The target was a DUF4194 domain-containing protein from Actinomycetes.

Target sequence: MTESTTADVAPDEHGGLWRGDAGELPDRTRRVLLRLVRGPYLSGAREAQLWAVLLTDEAVLRSRLADLFLELVIDRDNEFAFVRNAPSEDAPKAVRSEALTFLDTAMLLVLRQTLLSEEGRGRVIVGQAEVFEQLAVFRTPDRDEKDFASRVNSSWNKMQNKLRVLHAVGDDRAEISPVLRLLVDADQIRAITSEYHRIAREGGGESAAPSTDAEDDTE

Starting minibinder: MTAYEKLSEARIRAAEELYSQLDESGTVRYDPEKDEFIFIANSDGLLMYMIEEFLSLTEKYMEQ

Modelled complex:
């Protein structure tokens, strides 16, 4: 007579989805959980089925995220949700910040307009000098030209190193990240969102920048 | 108005509107020495959302 001494959890009793699955949540609920962890946020307008499951399973999702030191934030008025670090002083925390100067903002808008003008050719490559020329319209007459050029160079470096919306290809040229296409048009957002998730996941520290044009409060 | 003035005003209106949408999970601060808006969030996901929304709102107010 052999005694069972296995420490295996009994996951099959709670809906195992694969051999050895110790999870307890239904498939659809786990998909919401994973979507929230991958980030950057869940949009009710773009992901209506996941949003409905989120609202139905809010309590259990909060519980599982809390096991990861994460808090679920739901904005019902704007129909989006995301996770953040737990508010406890003792929990592991990461404060994330970015600063956008005037020129950082202008450069981001120029890069976005450049993507729109290329008719969806996939890879879009720009030069620093080309972008500098497009930003010249924002220089006031009382600004030093050398100071303006220095600030433009700083913004260019920030686009590469902090925001990661430019990917260097050499010789002061860079590919504009396809994530900026997600800021273009509400009608295209649903088609692009799943590919954007793949891009963000591969970056290893990159944060995906999902669209913000989808508002669904109007009905 | 110059292009500089239009963008400067649009940035301010965008930041004000974004700030009004936020709860305790994130915030926007202004540094007048550098003329920059500082976006602070508890996650990379919220941070990128805030930046995206700020850009969309800025573009919206540039077109007005």
């Amino acid at each position: 007579m052999t005694e069972s001494t296995t420490a295996d959890v009994a996951p099959d009793e709670h809906g195992g989805l694969w051999r050895g699955d110790a999870g307890e949540l239904p498939d659809r609920t786990r998909r919401v959980l994973l979507r929230l962890v991958r980030g950057p946020y869940l949009s009710g307008a773009r992901e209506a089925q996941l949003w409905a499951v989120l609202l139905t399973d809010e309590a259990v999702l909060r519980s599982r995220l809390a096991d990861l030191f994460l808090e679920l934030v739901i904005d019902r008025d704007n129909e989006f949700a995301f996770v953040r670090n737990a508010p406890s002083e003792d929990a592991p925390k990461a404060v994330r910040s970015e600063a956008l100067t005037f020129l950082d903002t202008a450069m981001l808008l120029v890069l976005r307009q450049t993507l729109l003008s290329e008719e969806g050719r996939g890879r879009v490559i720009v030069g620093q000098a080309e972008v500098f020329e497009q930003l010249a319209v924002f220089r006031t007459p009382d600004r030093d030209e050398k100071d303006f050029a220095s600030r433009v160079n700083s913004s260019w470096n920030k686009m590469q190193n902090k925001l990661r919306v430019l990917h260097a290809v050499g010789d002061d040229r860079a590919e504009i990240s396809p994530v900026l296409r997600l800021l273009v048009d509400a009608d295209q957002i649903r088609a692009i969102t799943s590919e954007y998730h793949r891009i963000a996941r591969e970056g290893g520290g990159e944060s995906a920048a999902p669209s913000t044009d989808a508002e669904d409060d109007t009905e | 108005m110059t292009a500089y003035e239009k963008l400067s005003e649009a940035r301010i209106r965008a930041a004000e509107e974004l700030y009004s949408q936020l709860d305790e999970s994130g915030t926007v601060r202004y540094d007048p020495e550098k003329d920059e808006f500082i976006f602070i969030a508890n996650s990379d996901g919220l941070l990128m959302y805030m930046i995206e929304e700020f850009l969309s709102l800025t573009e919206k107010y540039m077109e007005q």

Nothing here was measured; all structures and binding outcomes are computational predictions.

## Design 1: N42L/F54Q

The predicted consequence of N42L/F54Q was a loss in binding, so the start remained the incumbent. The binder's loop residue Asn42 had made a backbone hydrogen bond to target Asn85; in a shifted pose, leucine lay against target Leu70 and Val83. In the binder's second helix, Phe54 had covered target Leu100 and Thr105, whereas glutamine found no lasting partner. Either swap could have been responsible.

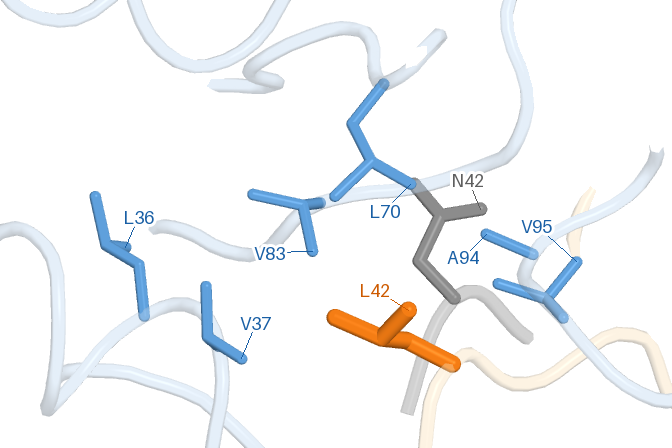
N42L, with the old side chain in gray, the new in orange, and target residues including Leu70 and Val83 in blue. Throughout, dashed lines are the polar contacts of just the one model drawn; the text follows the consensus of the predictions, so the two can differ.

## Design 2: D23V/A41L

Given D23V/A41L, the model expected greatly diminished binding. Ala41, on the binder's second strand, had paired backbone to backbone with target Arg96. The binder now docked differently, with Leu41 against target Leu100, and its loop position 23 lost a glancing contact with target Arg84. Disturbed strand pairing seemed the likelier cause, though the swaps were not separated.

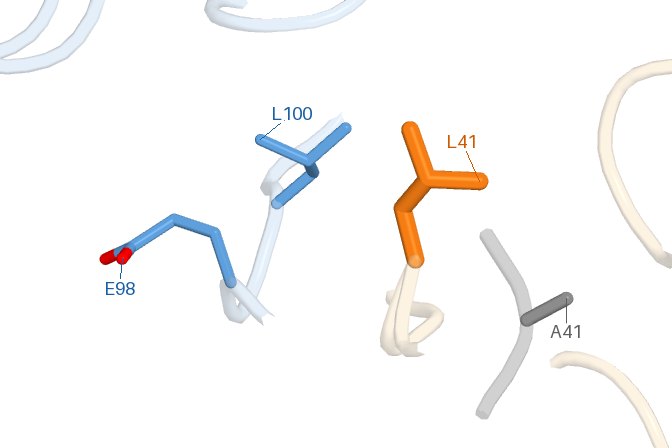
A41L with target Glu98 and Leu100.

## Design 3: I38F/E53N

The I38F/E53N design was predicted to be about on par with the incumbent and was not kept. On the binder's strand, Ile38 had grazed target Ser97, Glu98 and Ala99; phenylalanine settled against Ala99 without evident benefit. The binder's helical position 53 made no persistent contact with either side chain.

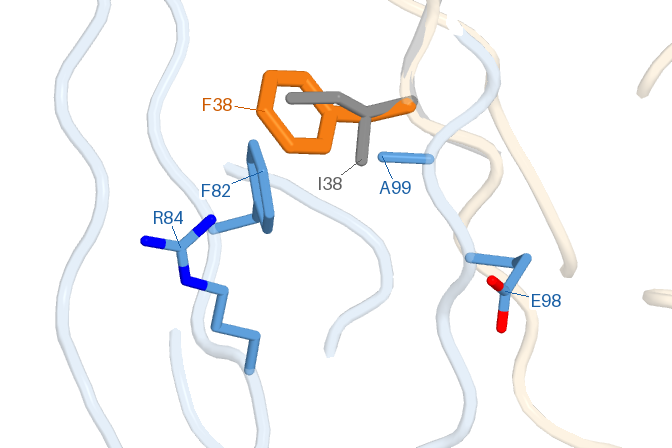
I38F with target Phe82, Arg84, Glu98 and Ala99.

## Design 4: D35T

With D35T, the modelled interaction was disfavoured. Binder Asp35 had hydrogen-bonded backbone to backbone with target Phe102, but threonine only brushed Thr101 and Phe102. Its branched side chain may have altered the geometry at this end of the strand. A new contact between binder Met48 and target Val179 did not compensate.

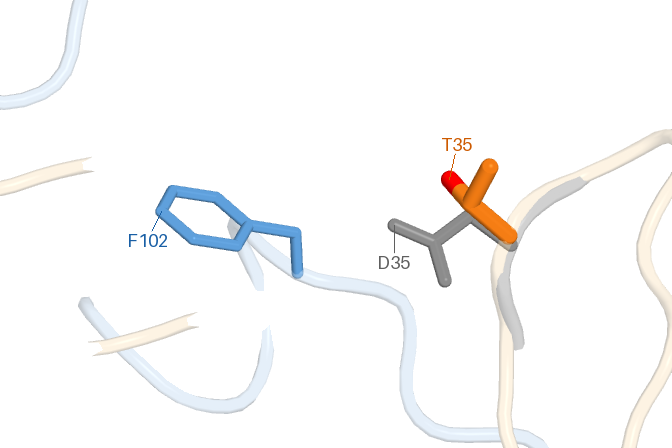
D35T with target Phe102.

## Design 5: N42L

Swapping in N42L alone left a much weaker predicted binder, with no reliable placement on the target. Although the bond from binder Asn42 to target Asn85 involved backbone, asparagine readily adopts turn conformations that leucine disfavours, so it may have shaped the loop. The contacts did not explain why the loss was milder alongside F54Q.

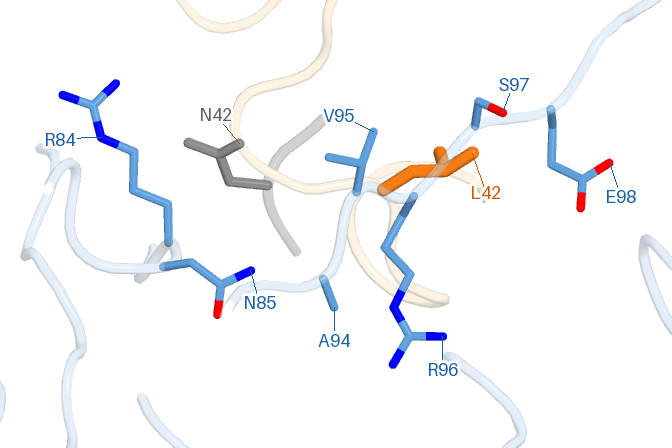
N42L laid onto the incumbent's pose, near target Arg84, Asn85 and Arg96.

## Design 6: F39Y/D44H

Carrying F39Y/D44H, the binder was expected to engage the target less readily. Its strand residue Phe39 had paired with the backbone of target Glu98 and rested on Leu100; tyrosine kept neither contact. Its helical Asp44 had formed a salt bridge with target Arg96, whereas histidine lay against target Pro40. An added hydroxyl in a nonpolar site and the lost charge were both plausible costs.

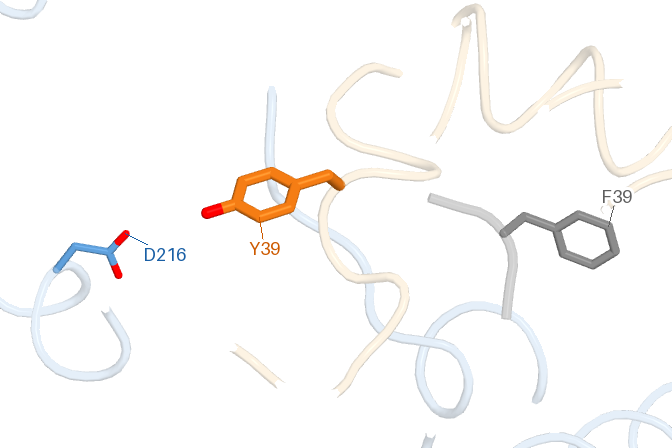
F39Y with target Asp216.

## Design 7: A41P

For A41P, the computed consequence was a large loss, and no dependable complex emerged. Proline lacks an amide hydrogen and restricts the backbone, so it probably could not sustain the strand pairing between binder Ala41 and target Arg96.

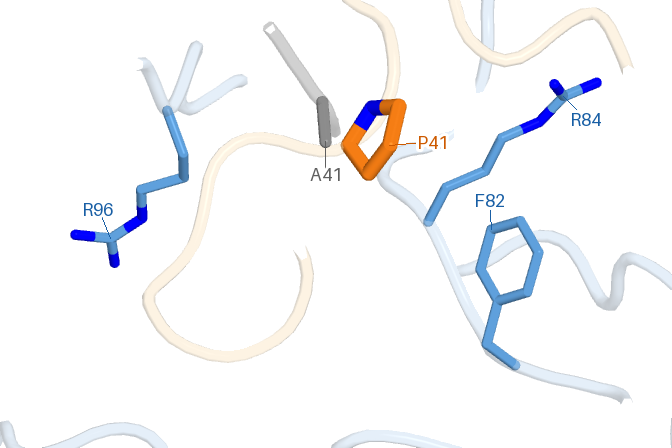
A41P laid onto the incumbent's pose, near target Phe82, Arg84 and Arg96.

## Design 8: L55A

Given L55A, the model expected sharply diminished binding and could not settle on a pose. Leu55 had reached from the binder's second helix to Leu108 in a target helix. Alanine suits a helix well, so the likely problem was the loss of hydrophobic bulk against that surface.

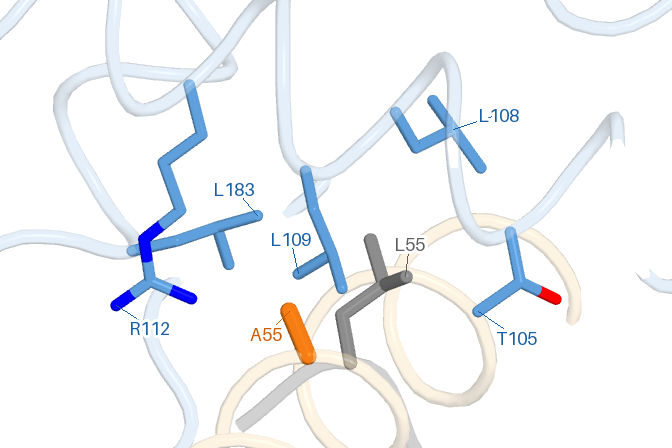
L55A laid onto the incumbent's pose, near target Leu108, Leu109 and Arg112.

## Design 9: L7Q/D44Y

The L7Q/D44Y design was predicted to bind far more loosely than the incumbent, and its placement was uncertain. Leu7, in the binder's first helix, had nestled among target Phe102, Ala106 and Phe138, a nonpolar patch ill suited to glutamine. Tyrosine also removed the charge that binder Asp44 had offered target Arg96. Either change, or both, could have mattered.

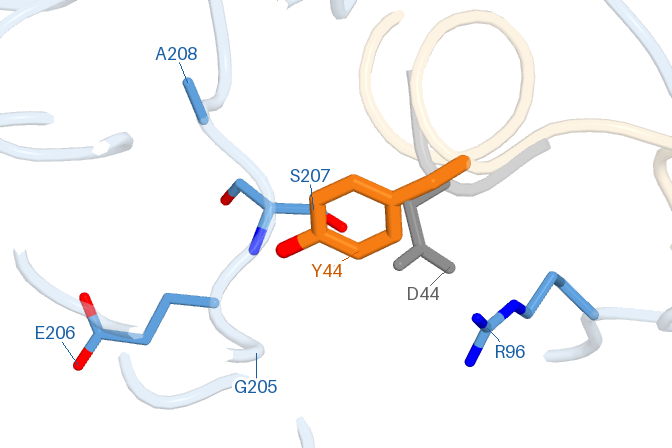
D44Y laid onto the incumbent's pose, near target Arg96, Glu206 and Ser207.

## Design 10: F37N

With F37N, the computed interaction was strongly disfavoured, leaving no trustworthy pose. Binder Phe37 had paired with the backbone of target Leu100. Asparagine could in principle make the same bond, but it is polar and a poor strand former, and may have failed to hold the backbone in position.

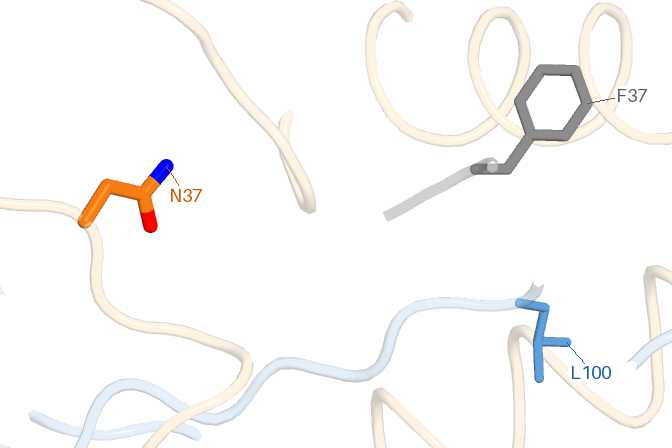
F37N laid onto the incumbent's pose, beside target Leu100.

## Design 11: E63A

Swapping in E63A produced a much stronger predicted binder, which became the incumbent. Position 63 lay near the end of the binder's second helix, and neither glutamate nor alanine steadily touched the target. The pose shifted, but direct contacts did not explain the gain. Alanine may have steadied the helix by removing a negative charge from its C-terminal end.

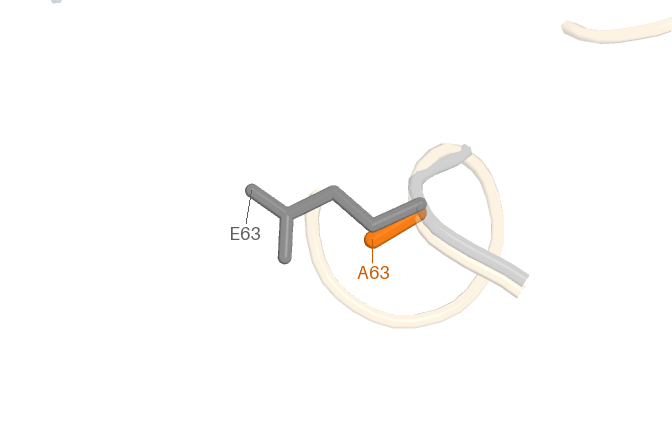
E63A, with no target residue close enough to draw.

## Design 12: D23W

With D23W added to E63A, the binder was expected to engage far less readily than the new incumbent and could not be placed reliably. Its loop residue Asp23 had only skimmed target Pro40. The large indole may have crowded the interface, or the loop may have needed aspartate's charge or geometry.

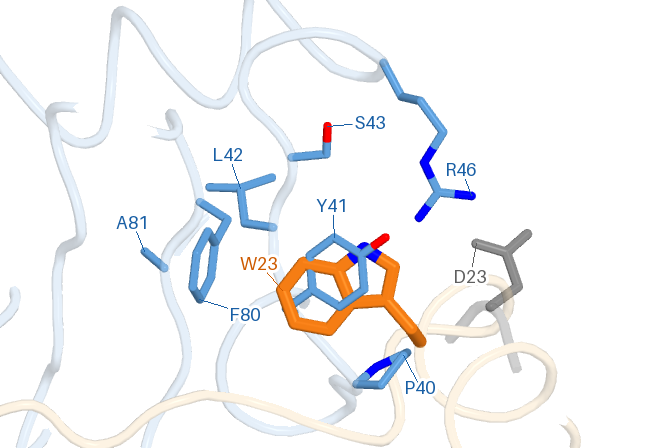
D23W laid onto the incumbent's pose, near target Pro40, Tyr41 and Phe80.

## Design 13: D44W

The predicted effect of D44W on complex formation was a loss. Tryptophan spread over target Gly39, Pro40 and Arg96, but could not reproduce aspartate's salt bridge to Arg96. As the pose shifted, binder Tyr49 reached target Ile189, while binder Ser56 lost its hydrogen bond to target Arg112. Extra packing apparently did not repay the lost polar interactions.

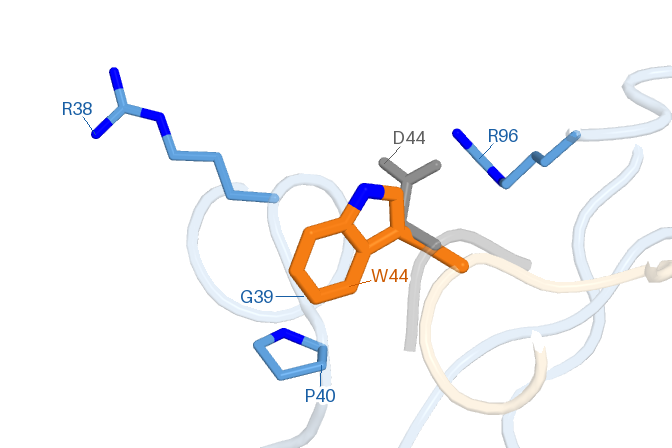
D44W with target Gly39, Pro40 and Arg96.

## Design 14: F39R

Given F39R, the model expected much poorer binding, in a different pose. Arginine kept neither binder Phe39's backbone pairing with target Glu98 nor its packing against Leu100. Together with the earlier tyrosine design, this suggested that the site preferred a wholly nonpolar side chain.

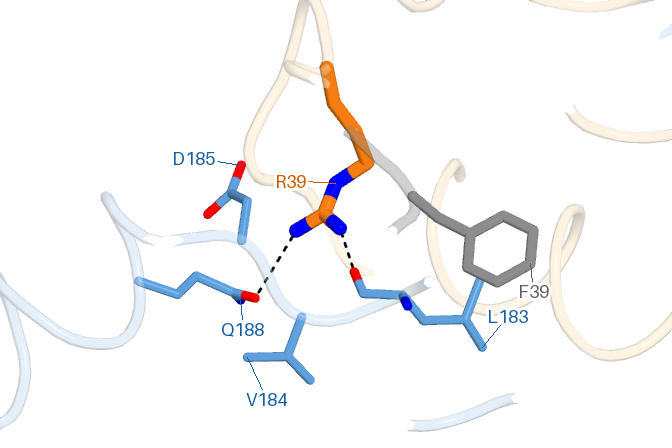
F39R with target Leu183, Val184, Asp185 and Gln188.

## Design 15: F37I/E53K

The F37I/E53K design was predicted to bind more tightly than the incumbent and replaced it. Binder Ile37 preserved the backbone bond to target Leu100; unlike asparagine, isoleucine is hydrophobic and favours strands. Binder Lys53 just reached target Leu183, where glutamate had made no lasting contact, and the charge reversal may have suited a target that is acidic overall.

The pose also shifted, bringing binder Glu36 against target Leu100 while some contacts lapsed, including the bond from binder Ser56 to target Arg112. Neither swap could be credited alone.

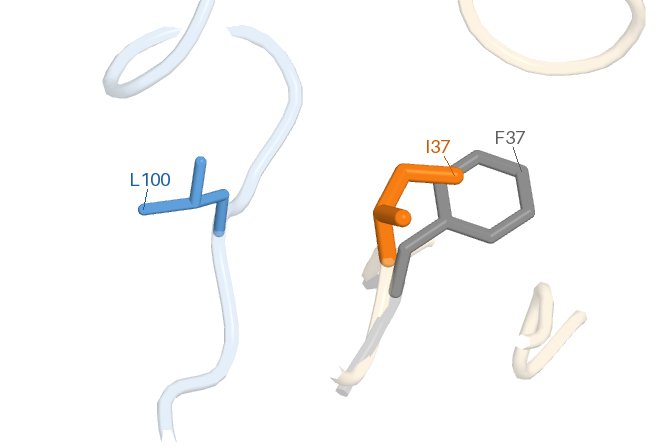
F37I with target Leu100.

## Design 16: D23H/S43L

With D23H/S43L, the modelled interaction was heavily disfavoured, and no convincing pose remained. In the incumbent, binder Asp23 now formed a salt bridge with target Arg84, while binder Ser43, also in a loop, leaned on Arg84 and hydrogen-bonded to the backbone of target Val83. The swaps removed both the negative charge and the small hydroxyl side chain, and either could have undone this region.

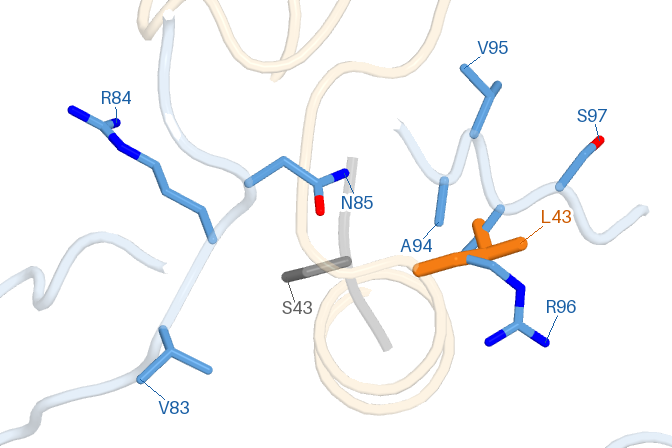
S43L laid onto the incumbent's pose, near target Val83, Arg84 and Asn85.

## What the predictions favoured

The best was design 15, which carried F37I/E53K/E63A, had a confidently modelled interface, and was predicted to bind far better than the start.

Final sequence: MTAYEKLSEARIRAAEELYSQLDESGTVRYDPEKDEIIFIANSDGLLMYMIEKFLSLTEKYMAQ

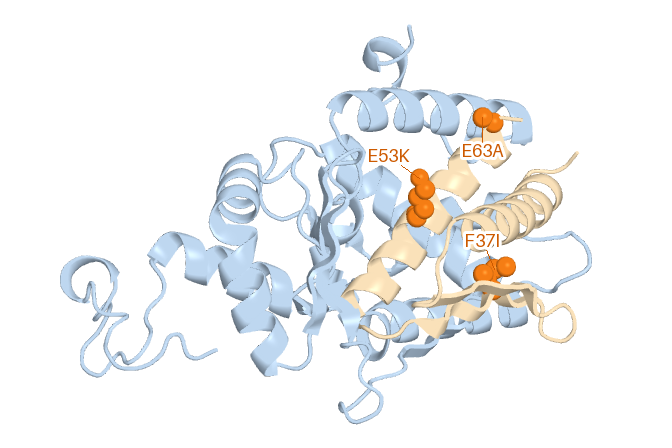
The final complex, with the target in pale blue, the binder in pale orange, and the F37I/E53K/E63A side chains as orange spheres.

The predictions favoured a binder strand paired through positions 37, 39 and 41 with target Leu100, Glu98 and Arg96. It did best with a hydrophobic strand former at 37, phenylalanine at 39 and alanine at 41. Alongside it, the helices supplied nonpolar bulk: binder Leu7 against target Phe102, Ala106 and Phe138, binder Phe54 against target Leu100 and Thr105, and binder Leu55 against target Leu108 and Leu109. Of these helical residues, only Leu55 was tested alone.

Around that core, the predictions preferred small polar binder residues, with Asp44 and Asp23 answering target Arg96 and Arg84, and with Asp35, Asn42 and Ser43 retained. They also favoured alanine at binder position 63, outside the interface. The changes they argued against were proline or polar replacements at the strand's pairing positions, trimming the hydrophobic core, and bulky residues in place of those aspartates and polar loop residues.